Q: The target is a recombinase from Bacteroidota, possibly just one domain of it: MKKTTIITSVVNGRIKRNRHLVTKIFQAYEGKNLKLTFESEGKKRSNPQNAYYWGVIVPLIQEGIFNEWGEYMSKEQVHEMLKYNCNYKEIVNENTGEIIRSVRSTSDNSTITQEDYHEKCRRLAFNYFNVEIPLPNEELTLKFK

The starting minibinder is: GLRELIEQARALPEGEDFLRFLGSPLSPLAARPPGAYTPEDLEEKAMEILRQFIPRIRARMAQ

Co-folded model of the target and the binder:
Amino acid sequence: MKKTTIITSVVNGRIKRNRHLVTKIFQAYEGKNLKLTFESEGKKRSNPQNAYYWGVIVPLIQEGIFNEWGEYMSKEQVHEMLKYNCNYKEIVNENTGEIIRSVRSTSDNSTITQEDYHEKCRRLAFNYFNVEIPLPNEELTLKFK
Amino acid sequence: GLRELIEQARALPEGEDFLRFLGSPLSPLAARPPGAYTPEDLEEKAMEILRQFIPRIRARMAQ
């Protein structure tokens, strides 16, 4: 039994974040009865992995995207991009045969899985945006440009 | 042109993954409002990005 999880936001009673992915998931389940479960993602907890992710990884990649590509993404957009590229599973659309990525919730990650996710984010930053992200507890050395 | 740059990128380590990233719906290029780029502008931007990416990765391979 397979469960698909999408992280989204609700503004004025409407889904905002990842609406495109939600639409693709609905298309994948066309003609089927669906069980929907709603839960709050929860408050961001202050712990070493979360502090490092939101305090170091996300901001440095955001700056790298602006510096290297001239594009602005909010921290939430950077987070969604990173999950799509570094923390996902694939789902087959049974009606069209299309393979789509289903972004996994990072709140479900074990400590080992979360460290693997962070390593993939660091590699993406280095390979795609020429940003060297320091490891946790390293002296912060930033390269701008 | 773009076709040649794509072929060069595809030959690099993780080049297929980068090309998939460059064209993905959540990439930084997709963050712009709809209609912010013409197809020609988007192609030129992609070429600019590839011209930056390819020599960087090649230089790292030589180390």
């Amino acid at each position: 039994m397979k469960k698909t999880t999408i992280i989204t936001s609700v503004v004025n009673g409407r889904i905002k974040r990842n609406r495109h992915l939600v639409t693709k998931i609905f298309q994948a389940y066309e003609g089927k009865n669906l069980k929907l479960t709603f839960e709050s993602e929860g408050k961001k907890r202050s712990n070493p992995q979360n502090a490092y992710y939101w305090g170091v990884i996300v901001p440095l990649i955001q700056e790298g995207i602006f510096n290297e590509w001239g594009e602005y993404m909010s921290k939430e957009q950077v987070h969604e991009m990173l999950k799509y590229n570094c923390n996902y599973k694939e789902i087959v659309n049974e009606n069209t045969g299309e393979i789509i990525r289903s972004v996994r919730s990072t709140s479900d990650n074990s400590t080992i899985t979360q460290e693997d996710y962070h390593e993939k984010c660091r590699r993406l930053a280095f390979n795609y945006f020429n940003v060297e992200i320091p490891l946790p507890n390293e002296e912060l050395t930033l390269k701008f440009k | 042109g773009l076709r040649e740059l794509i072929e060069q990128a595809r030959a690099l380590p993780e080049g297929e993954d980068f090309l998939r990233f460059l064209g993905s719906p959540l990439s930084p290029l997709a963050a712009r409002p709809p209609g912010a780029y013409t197809p020609e502008d988007l192609e030129e931007k992609a070429m600019e990005i590839l011209r930056q990416f390819i020599p960087r990765i090649r230089a790292r391979m030589a180390q």

A: All structures and binding changes here are computed from models of each variant, and none is measured.

Q: Taking the starting binder as the reference, would it bind better or worse after p.Asp17Phe and p.Arg32Asn?

A: Far worse, the prediction says. In the reference, Asp17 of helix 2 only grazes the target's Tyr128, while Arg32, in a loop, lies against the target's Glu71 and forms a salt bridge with it. Neutral asparagine cannot replace that charge pairing, which may matter. The variant has no reliable pose, however, and either substitution could be responsible.

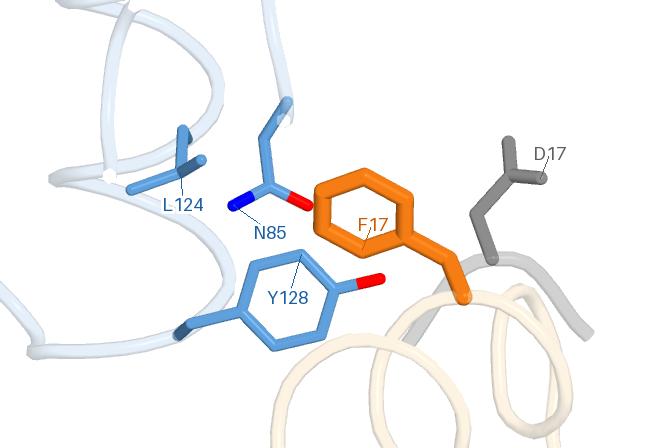
The p.Asp17Phe site near target Asn85, Leu124 and Tyr128, with the old side chain gray, the new one orange and target residues blue. Throughout, dashed lines are the polar contacts of just the one model drawn; the description keeps to bonds found in a majority of the models.

Q: Is the variant with p.Glu14Tyr and p.Ala31Phe a stronger binder than the reference?

A: No, it is predicted to be much weaker, with no dependable placement on the target. The binder's loop residue Glu14 has a salt bridge to target Arg123 and a hydrogen bond to Asn127, and tyrosine removes its charge. Ala31, in helix 2, brushes target Tyr72, Met73 and Gln77, where a large ring might not fit.

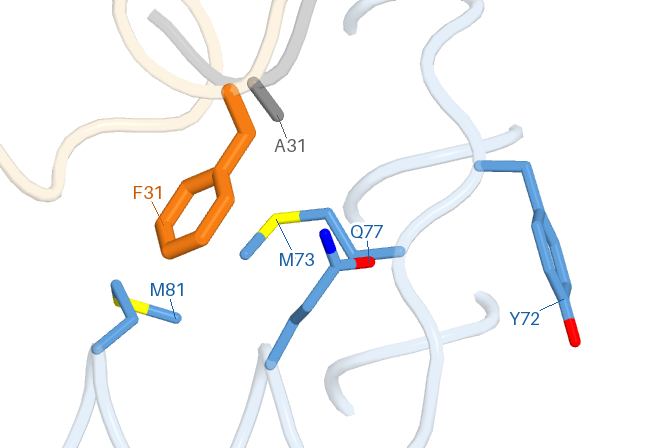
The p.Ala31Phe site beside target Tyr72, Met73, Gln77 and Met81.

Q: What do p.Asp17Asn and p.Pro25Phe do to the interaction?

A: They tighten it in the model, and this design becomes the reference. Pro25, in helix 2, hardly reaches target Tyr84. With the binder in a shifted pose, Phe25 rests against target Ile65, Trp69, Glu71, Met73 and Met81, a largely hydrophobic patch suited to an aromatic ring. Asn17 stays marginal. The binder's Phe21 gains contact with target Leu124 and a backbone hydrogen bond to Asn85, while its Glu14 loses the bond to target Asn127.

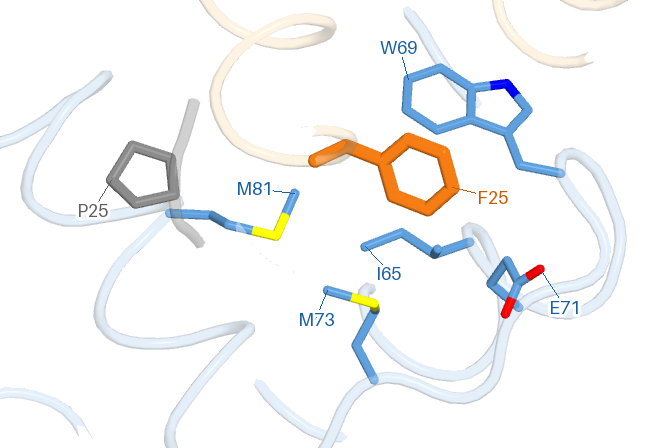
The p.Pro25Phe site among target Ile65, Trp69, Glu71, Met73 and Met81, with the old binder laid onto the new pose.

Q: Is this binder worse than the reference after p.Leu22Phe and p.Ser24Gln?

A: Yes, it is expected to bind worse. Both sit in helix 2. Phe22 lies on target Trp69 just as leucine does, so the ring finds no new partner. Gln24 trades serine's hydrogen bond to target Asn85 for contact with Met81. Binder Phe25 also loses target Met81, and binder Gln52 its hydrogen bond to target Glu68, suggesting a disturbed fit.

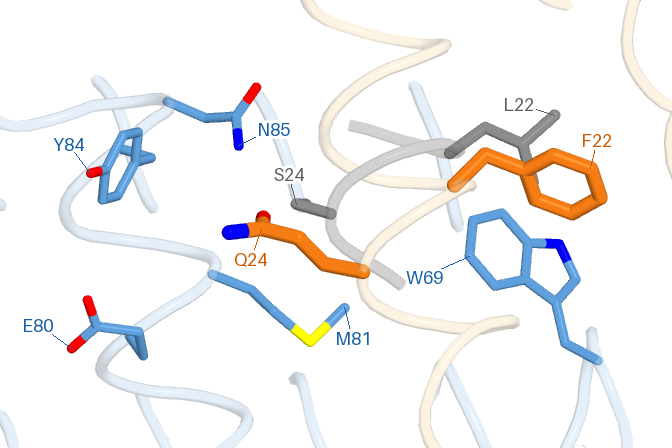
The p.Ser24Gln and p.Leu22Phe sites with target Trp69, Met81, Tyr84 and Asn85.

Q: Are p.Asn17Asp and p.Ala36Val favourable for binding?

A: They are predicted to be neutral, and the reference stays. Either residue at 17 only skims target Asn85, Arg101 and Tyr128, and loop position 36 makes no lasting contact. Binder Gln52 loses its bond to target Glu68 at no evident cost. Since restoring aspartate changes so little, the earlier gain probably comes from Phe25.

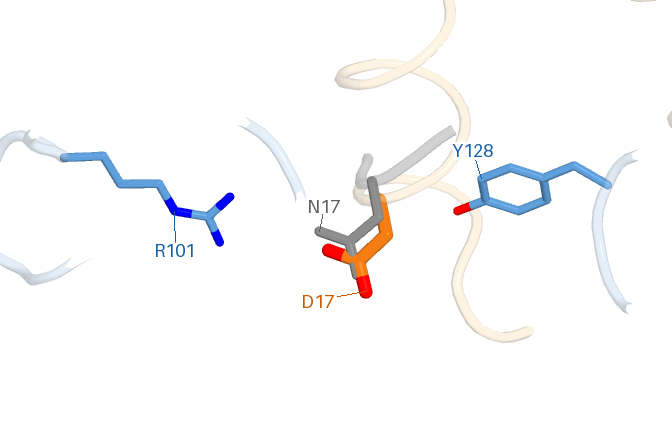
The p.Asn17Asp site near target Arg101 and Tyr128.

Q: Does the variant with p.Ser24Met and p.Pro28Tyr outperform the reference?

A: Yes, it outperforms it in the prediction and becomes the new reference. Met24 gives up serine's hydrogen bond to target Asn85 and settles against Met81 and Tyr84. Further along helix 2, Pro28 touches target Met73, whereas Tyr28 also reaches Gln77 and Met81. Binder Phe25 loses target Met81, but Phe21 gains Ile65, and binder Arg60 engages target Phe126 and Asn130. Covering more nonpolar surface plausibly helps, though neither substitution can take the credit alone.

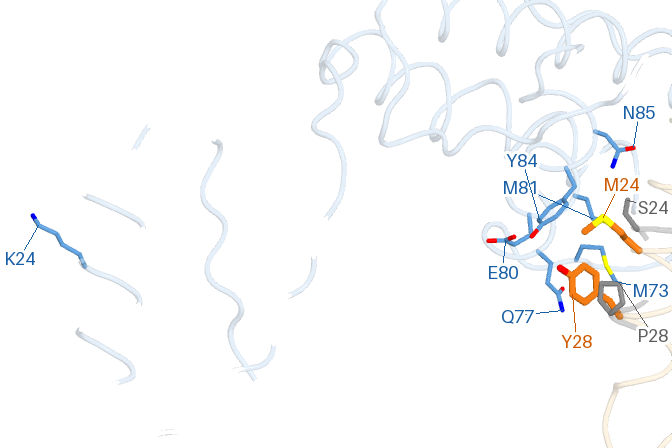
The p.Pro28Tyr and p.Ser24Met sites with target Met73, Gln77, Met81, Tyr84 and Asn85.

Q: Would the binder bind better or worse after p.Ala36Val and p.Glu44Arg?

A: Neither; predicted binding is similar, so the reference is kept. Loop position 36 and position 44 in helix 3 have no steady target contact before or after, which probably explains why even a charge reversal is tolerated.

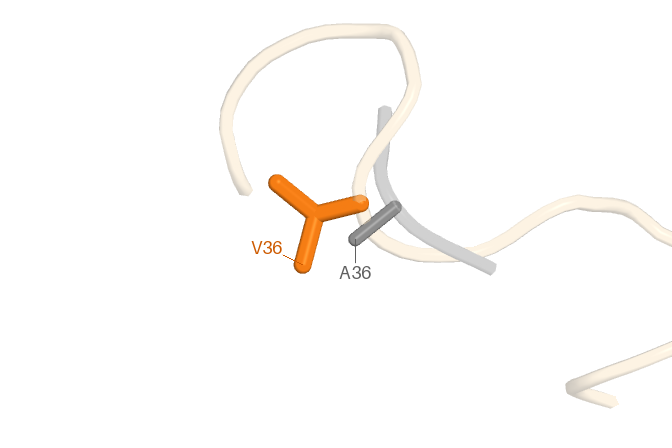
The p.Ala36Val site, with no target residue close enough to be drawn.

Q: Is the variant with p.Glu14Tyr and p.Leu29Arg stronger than the reference?

A: No, it is computed to be far weaker. Glu14 now only grazes target Tyr128, and Tyr14 lies against Asn127. In helix 2, Arg29 replaces leucine's packing on target Glu71 with a salt bridge. That looks attractive, but binder Tyr37 loses its hydrogen bond to Glu71, binder Lys45 its packing there, and binder Arg32 its bond to the target's Tyr72 backbone. The new arginine may compete with an existing network.

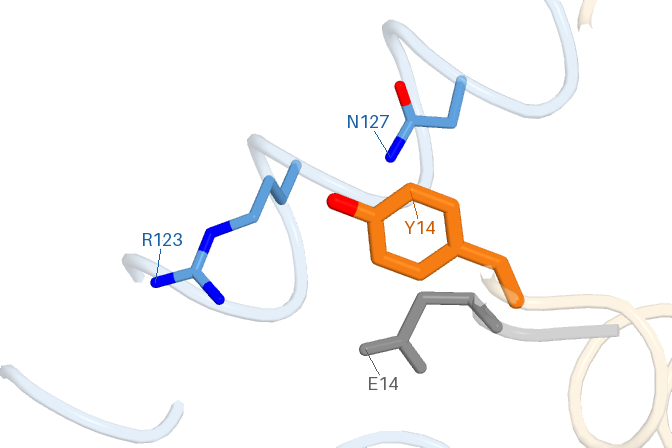
The p.Glu14Tyr site beside target Arg123 and Asn127.

Q: What do p.Phe21Leu and p.Leu29Ile do to the interaction?

A: They loosen it, according to the model. Phe21, in helix 2, occupies a pocket formed by target Ile65, Trp69, Met81, Asn85, Leu124, Tyr128 and Phe129. Leucine keeps most of these but loses Ile65 and the backbone hydrogen bond to Asn85, perhaps filling the space less well. Ile29 still touches target Glu71, but binder Lys45 loses its salt bridge there, so either substitution may contribute.

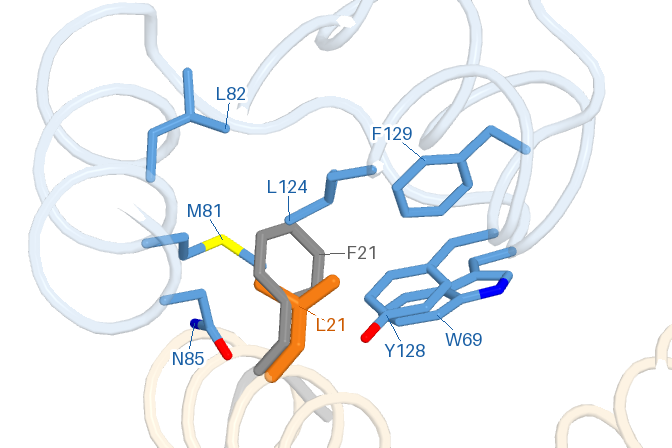
The p.Phe21Leu site among target Trp69, Met81, Asn85, Leu124, Tyr128 and Phe129.

Q: Does the binder do worse than the reference after p.Phe25Lys and p.Phe53Leu?

A: Yes, much worse in the prediction, which yields no trustworthy pose. Lysine brings a charge to where Phe25 covers target Ile65, Trp69, Glu71 and Met73, a mostly nonpolar surface despite the glutamate. Leu53 removes a helix 3 ring that rests on target Tyr128. Either loss could be costly.

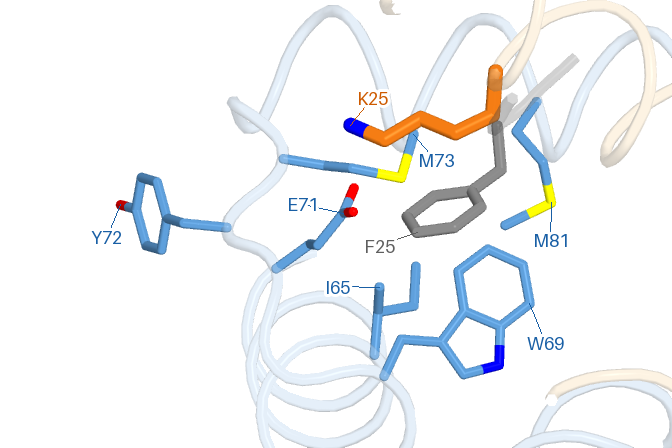
The p.Phe25Lys site with target Ile65, Trp69, Glu71 and Met73.

Q: Are p.Phe25Glu and p.Arg60Gly favourable changes?

A: No, they are predicted to be strongly unfavourable, and the pose is again uncertain. Glu25 would put a negative charge on that same patch, near the target's own Glu71. Arg60, in helix 3, leans on target Phe126 and hydrogen bonds to its backbone and to Asn130. Glycine has no side chain to do this and may also destabilize the helix.

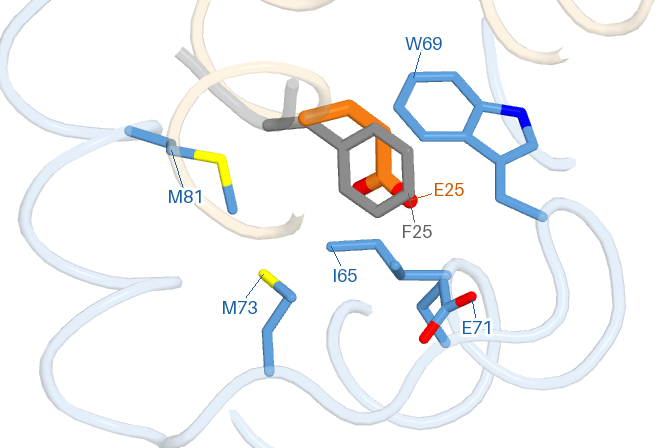
The p.Phe25Glu site near target Ile65, Trp69, Glu71 and Met73, with the variant laid onto the earlier design's pose.

Q: Does the variant with p.Glu14Phe and p.Phe25Leu outperform the reference?

A: No, it underperforms by a wide predicted margin. Leu25 keeps target Trp69 and Met73 but loses Ile65 and Glu71, and binder Leu22 comes away from Trp69. Hydrophobicity alone may not be enough at 25. Yet Phe14, which moves from grazing target Tyr128 to lying on Asn127, is also suspect, since every design so far with a ring there fares badly.

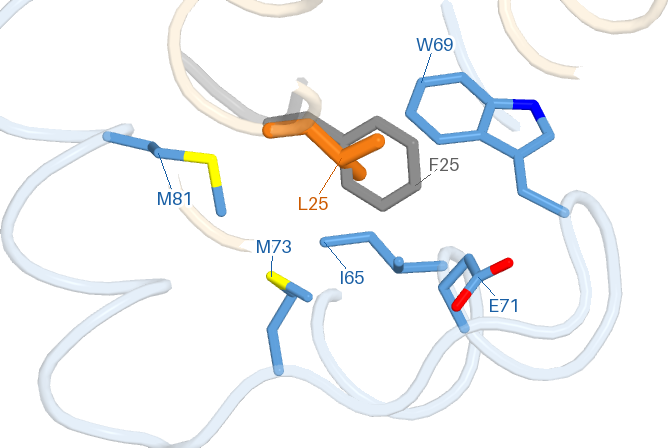
The p.Phe25Leu site with target Ile65, Trp69, Glu71 and Met73.

Q: Would binding be better or worse after p.Arg20Lys and p.Arg32Phe?

A: Worse, going by the model. In helix 2, Lys20 lies on target Tyr84 instead of Asn85 and keeps a positive charge near the target's Arg101, so any repulsion remains. Phe32 touches target Lys2, giving up arginine's salt bridge to Glu71 and hydrogen bond to the Tyr72 backbone. That polar loss is the likelier cause.

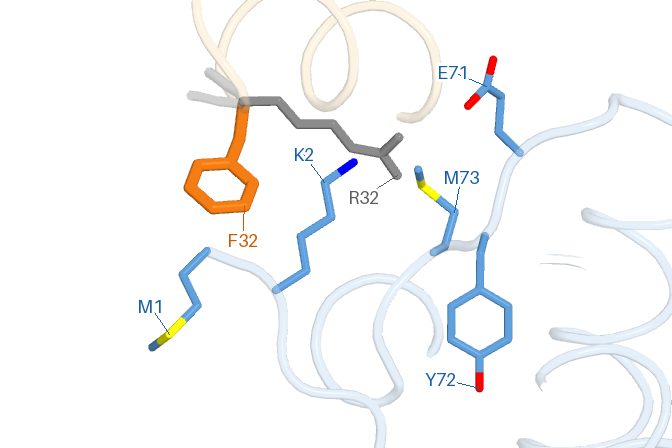
The p.Arg32Phe site near target Lys2, Glu71, Tyr72 and Met73.

Q: Is the variant with p.Phe21Tyr and p.Arg56Tyr a stronger binder than the reference?

A: No, it is expected to be far weaker, and no convincing pose emerges. Tyr21 would add a hydroxyl to the largely hydrophobic pocket around target Met81, Leu124 and Phe129. Arg56, in helix 3, forms a salt bridge with target Glu68, hydrogen bonds to the Tyr128 backbone and touches Asn130. Uncharged tyrosine is unlikely to reproduce that arrangement.

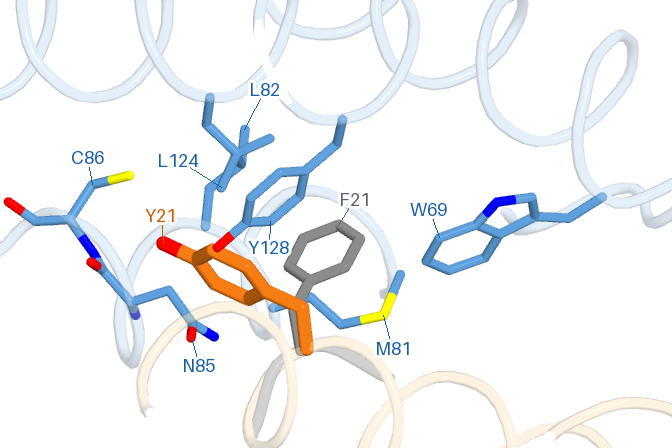
The p.Phe21Tyr site among target Trp69, Met81, Leu124 and Tyr128, with the variant laid onto the earlier design's pose.

Q: What do p.Tyr28Asn and p.Leu29Asn do to the interaction?

A: They loosen it greatly in the prediction. Asn28 retains target Met73 and Gln77 but no longer reaches Met81. Asn29 still touches target Glu71, while binder Lys45 loses its packing and salt bridge there. Small polar side chains probably cover this surface less well, and asparagine tends to favour helices poorly.

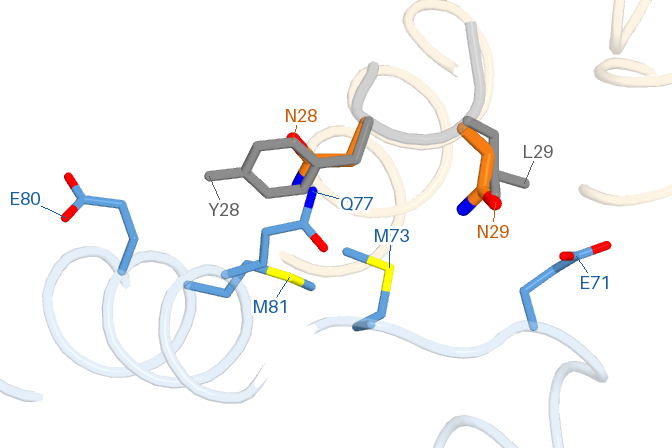
The p.Tyr28Asn and p.Leu29Asn sites with target Glu71, Met73, Gln77 and Met81.

Q: Is this binder worse than the reference after p.Phe21His and p.Arg56Gln?

A: Yes, it is predicted to bind far worse, without a reliable pose. Histidine offers a smaller, more polar ring to the pocket lined by target Trp69, Met81 and Phe129. Glutamine at 56 can hydrogen bond but cannot form a salt bridge with target Glu68. As with the tyrosine pair, the two effects cannot be separated.

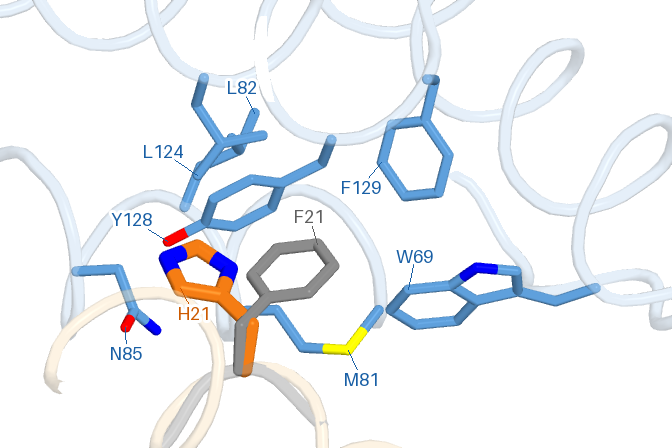
The p.Phe21His site among target Trp69, Met81, Tyr128 and Phe129, with the variant laid onto the earlier design's pose.

Q: Are p.Leu29Pro and p.Tyr37Asp favourable for binding?

A: No, the model finds them very unfavourable and cannot place the binder with confidence. Leu29 rests on target Glu71, and the binder's loop residue Tyr37 hydrogen bonds to it. Proline may distort helix 2, while aspartate would put a like charge near that glutamate.

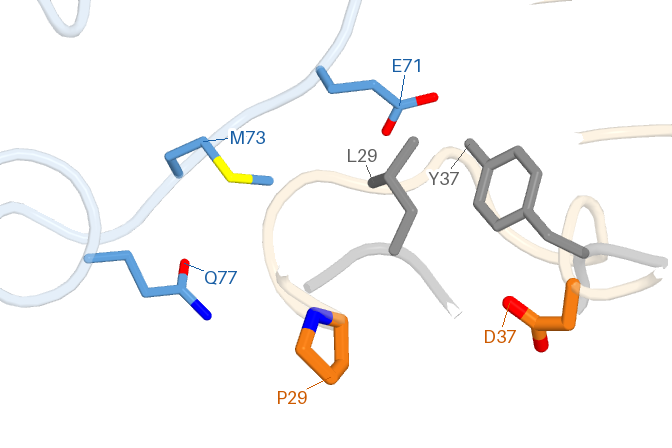
The p.Leu29Pro and p.Tyr37Asp sites near target Glu71, Met73 and Gln77, with the variant laid onto the earlier design's pose.

Q: Does the variant with p.Phe25Tyr and p.Arg60Asn outperform the reference?

A: No, it is predicted to underperform. Tyr25 keeps phenylalanine's contacts and adds a hydrogen bond to the target's Trp69 backbone. Asn60, though, only brushes target Asn127, losing arginine's hold on Phe126 and Asn130. That may explain the decline, but binder Lys45 also loses its salt bridge to target Glu71, so tyrosine may share the blame.

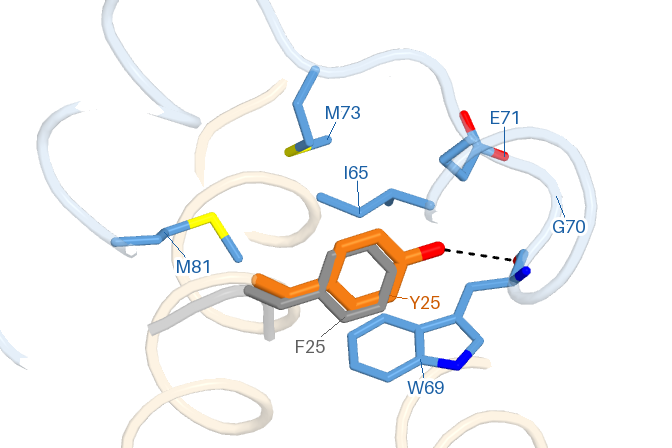
The p.Phe25Tyr site with target Ile65, Trp69, Glu71 and Met73.

Q: Which design is best overall?

A: The one carrying p.Asp17Asn, p.Ser24Met, p.Pro25Phe and p.Pro28Tyr. It has a confidently modelled interface and is predicted to bind far better than the start.

Its sequence is: GLRELIEQARALPEGENFLRFLGMFLSYLAARPPGAYTPEDLEEKAMEILRQFIPRIRARMAQ

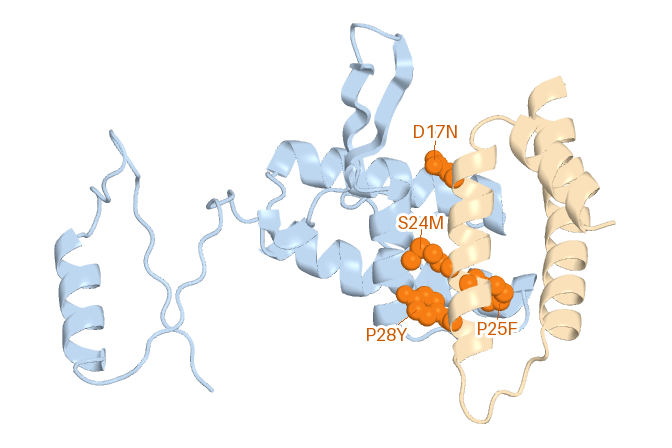
The whole final complex, with the target pale blue, the binder pale orange and side chains that differ from the start as orange spheres.

Q: What does this target want from a binder?

A: The predictions favour large hydrophobic side chains along helix 2: Phe21 in the pocket between target Trp69, Met81 and Phe129, Phe25 over target Ile65, Trp69 and Met73, and Met24 and Tyr28 around target Met81. Binder Phe18, Leu22 and Ile49 add to the cover on target Trp69, and binder Phe53 rests on target Tyr128.

Around that core, they favour polar partners for the target's acids and exposed backbone. Binder Arg32, Tyr37 and Lys45 engage target Glu71, with Leu29 alongside. Binder Arg56 pairs with target Glu68, and binder Arg60 holds target Phe126 and Asn130. Binder positions 36 and 44 appear tolerant, and 17 accepts aspartate or asparagine.

Because substitutions come in pairs, the warnings are inferences. The predictions argue against smaller or charged residues at binder position 25, smaller or more polar ones at 21 and 28, rings at 14, replacing the arginines at 32, 56 and 60, and disturbing the network around target Glu71, even to add a salt bridge.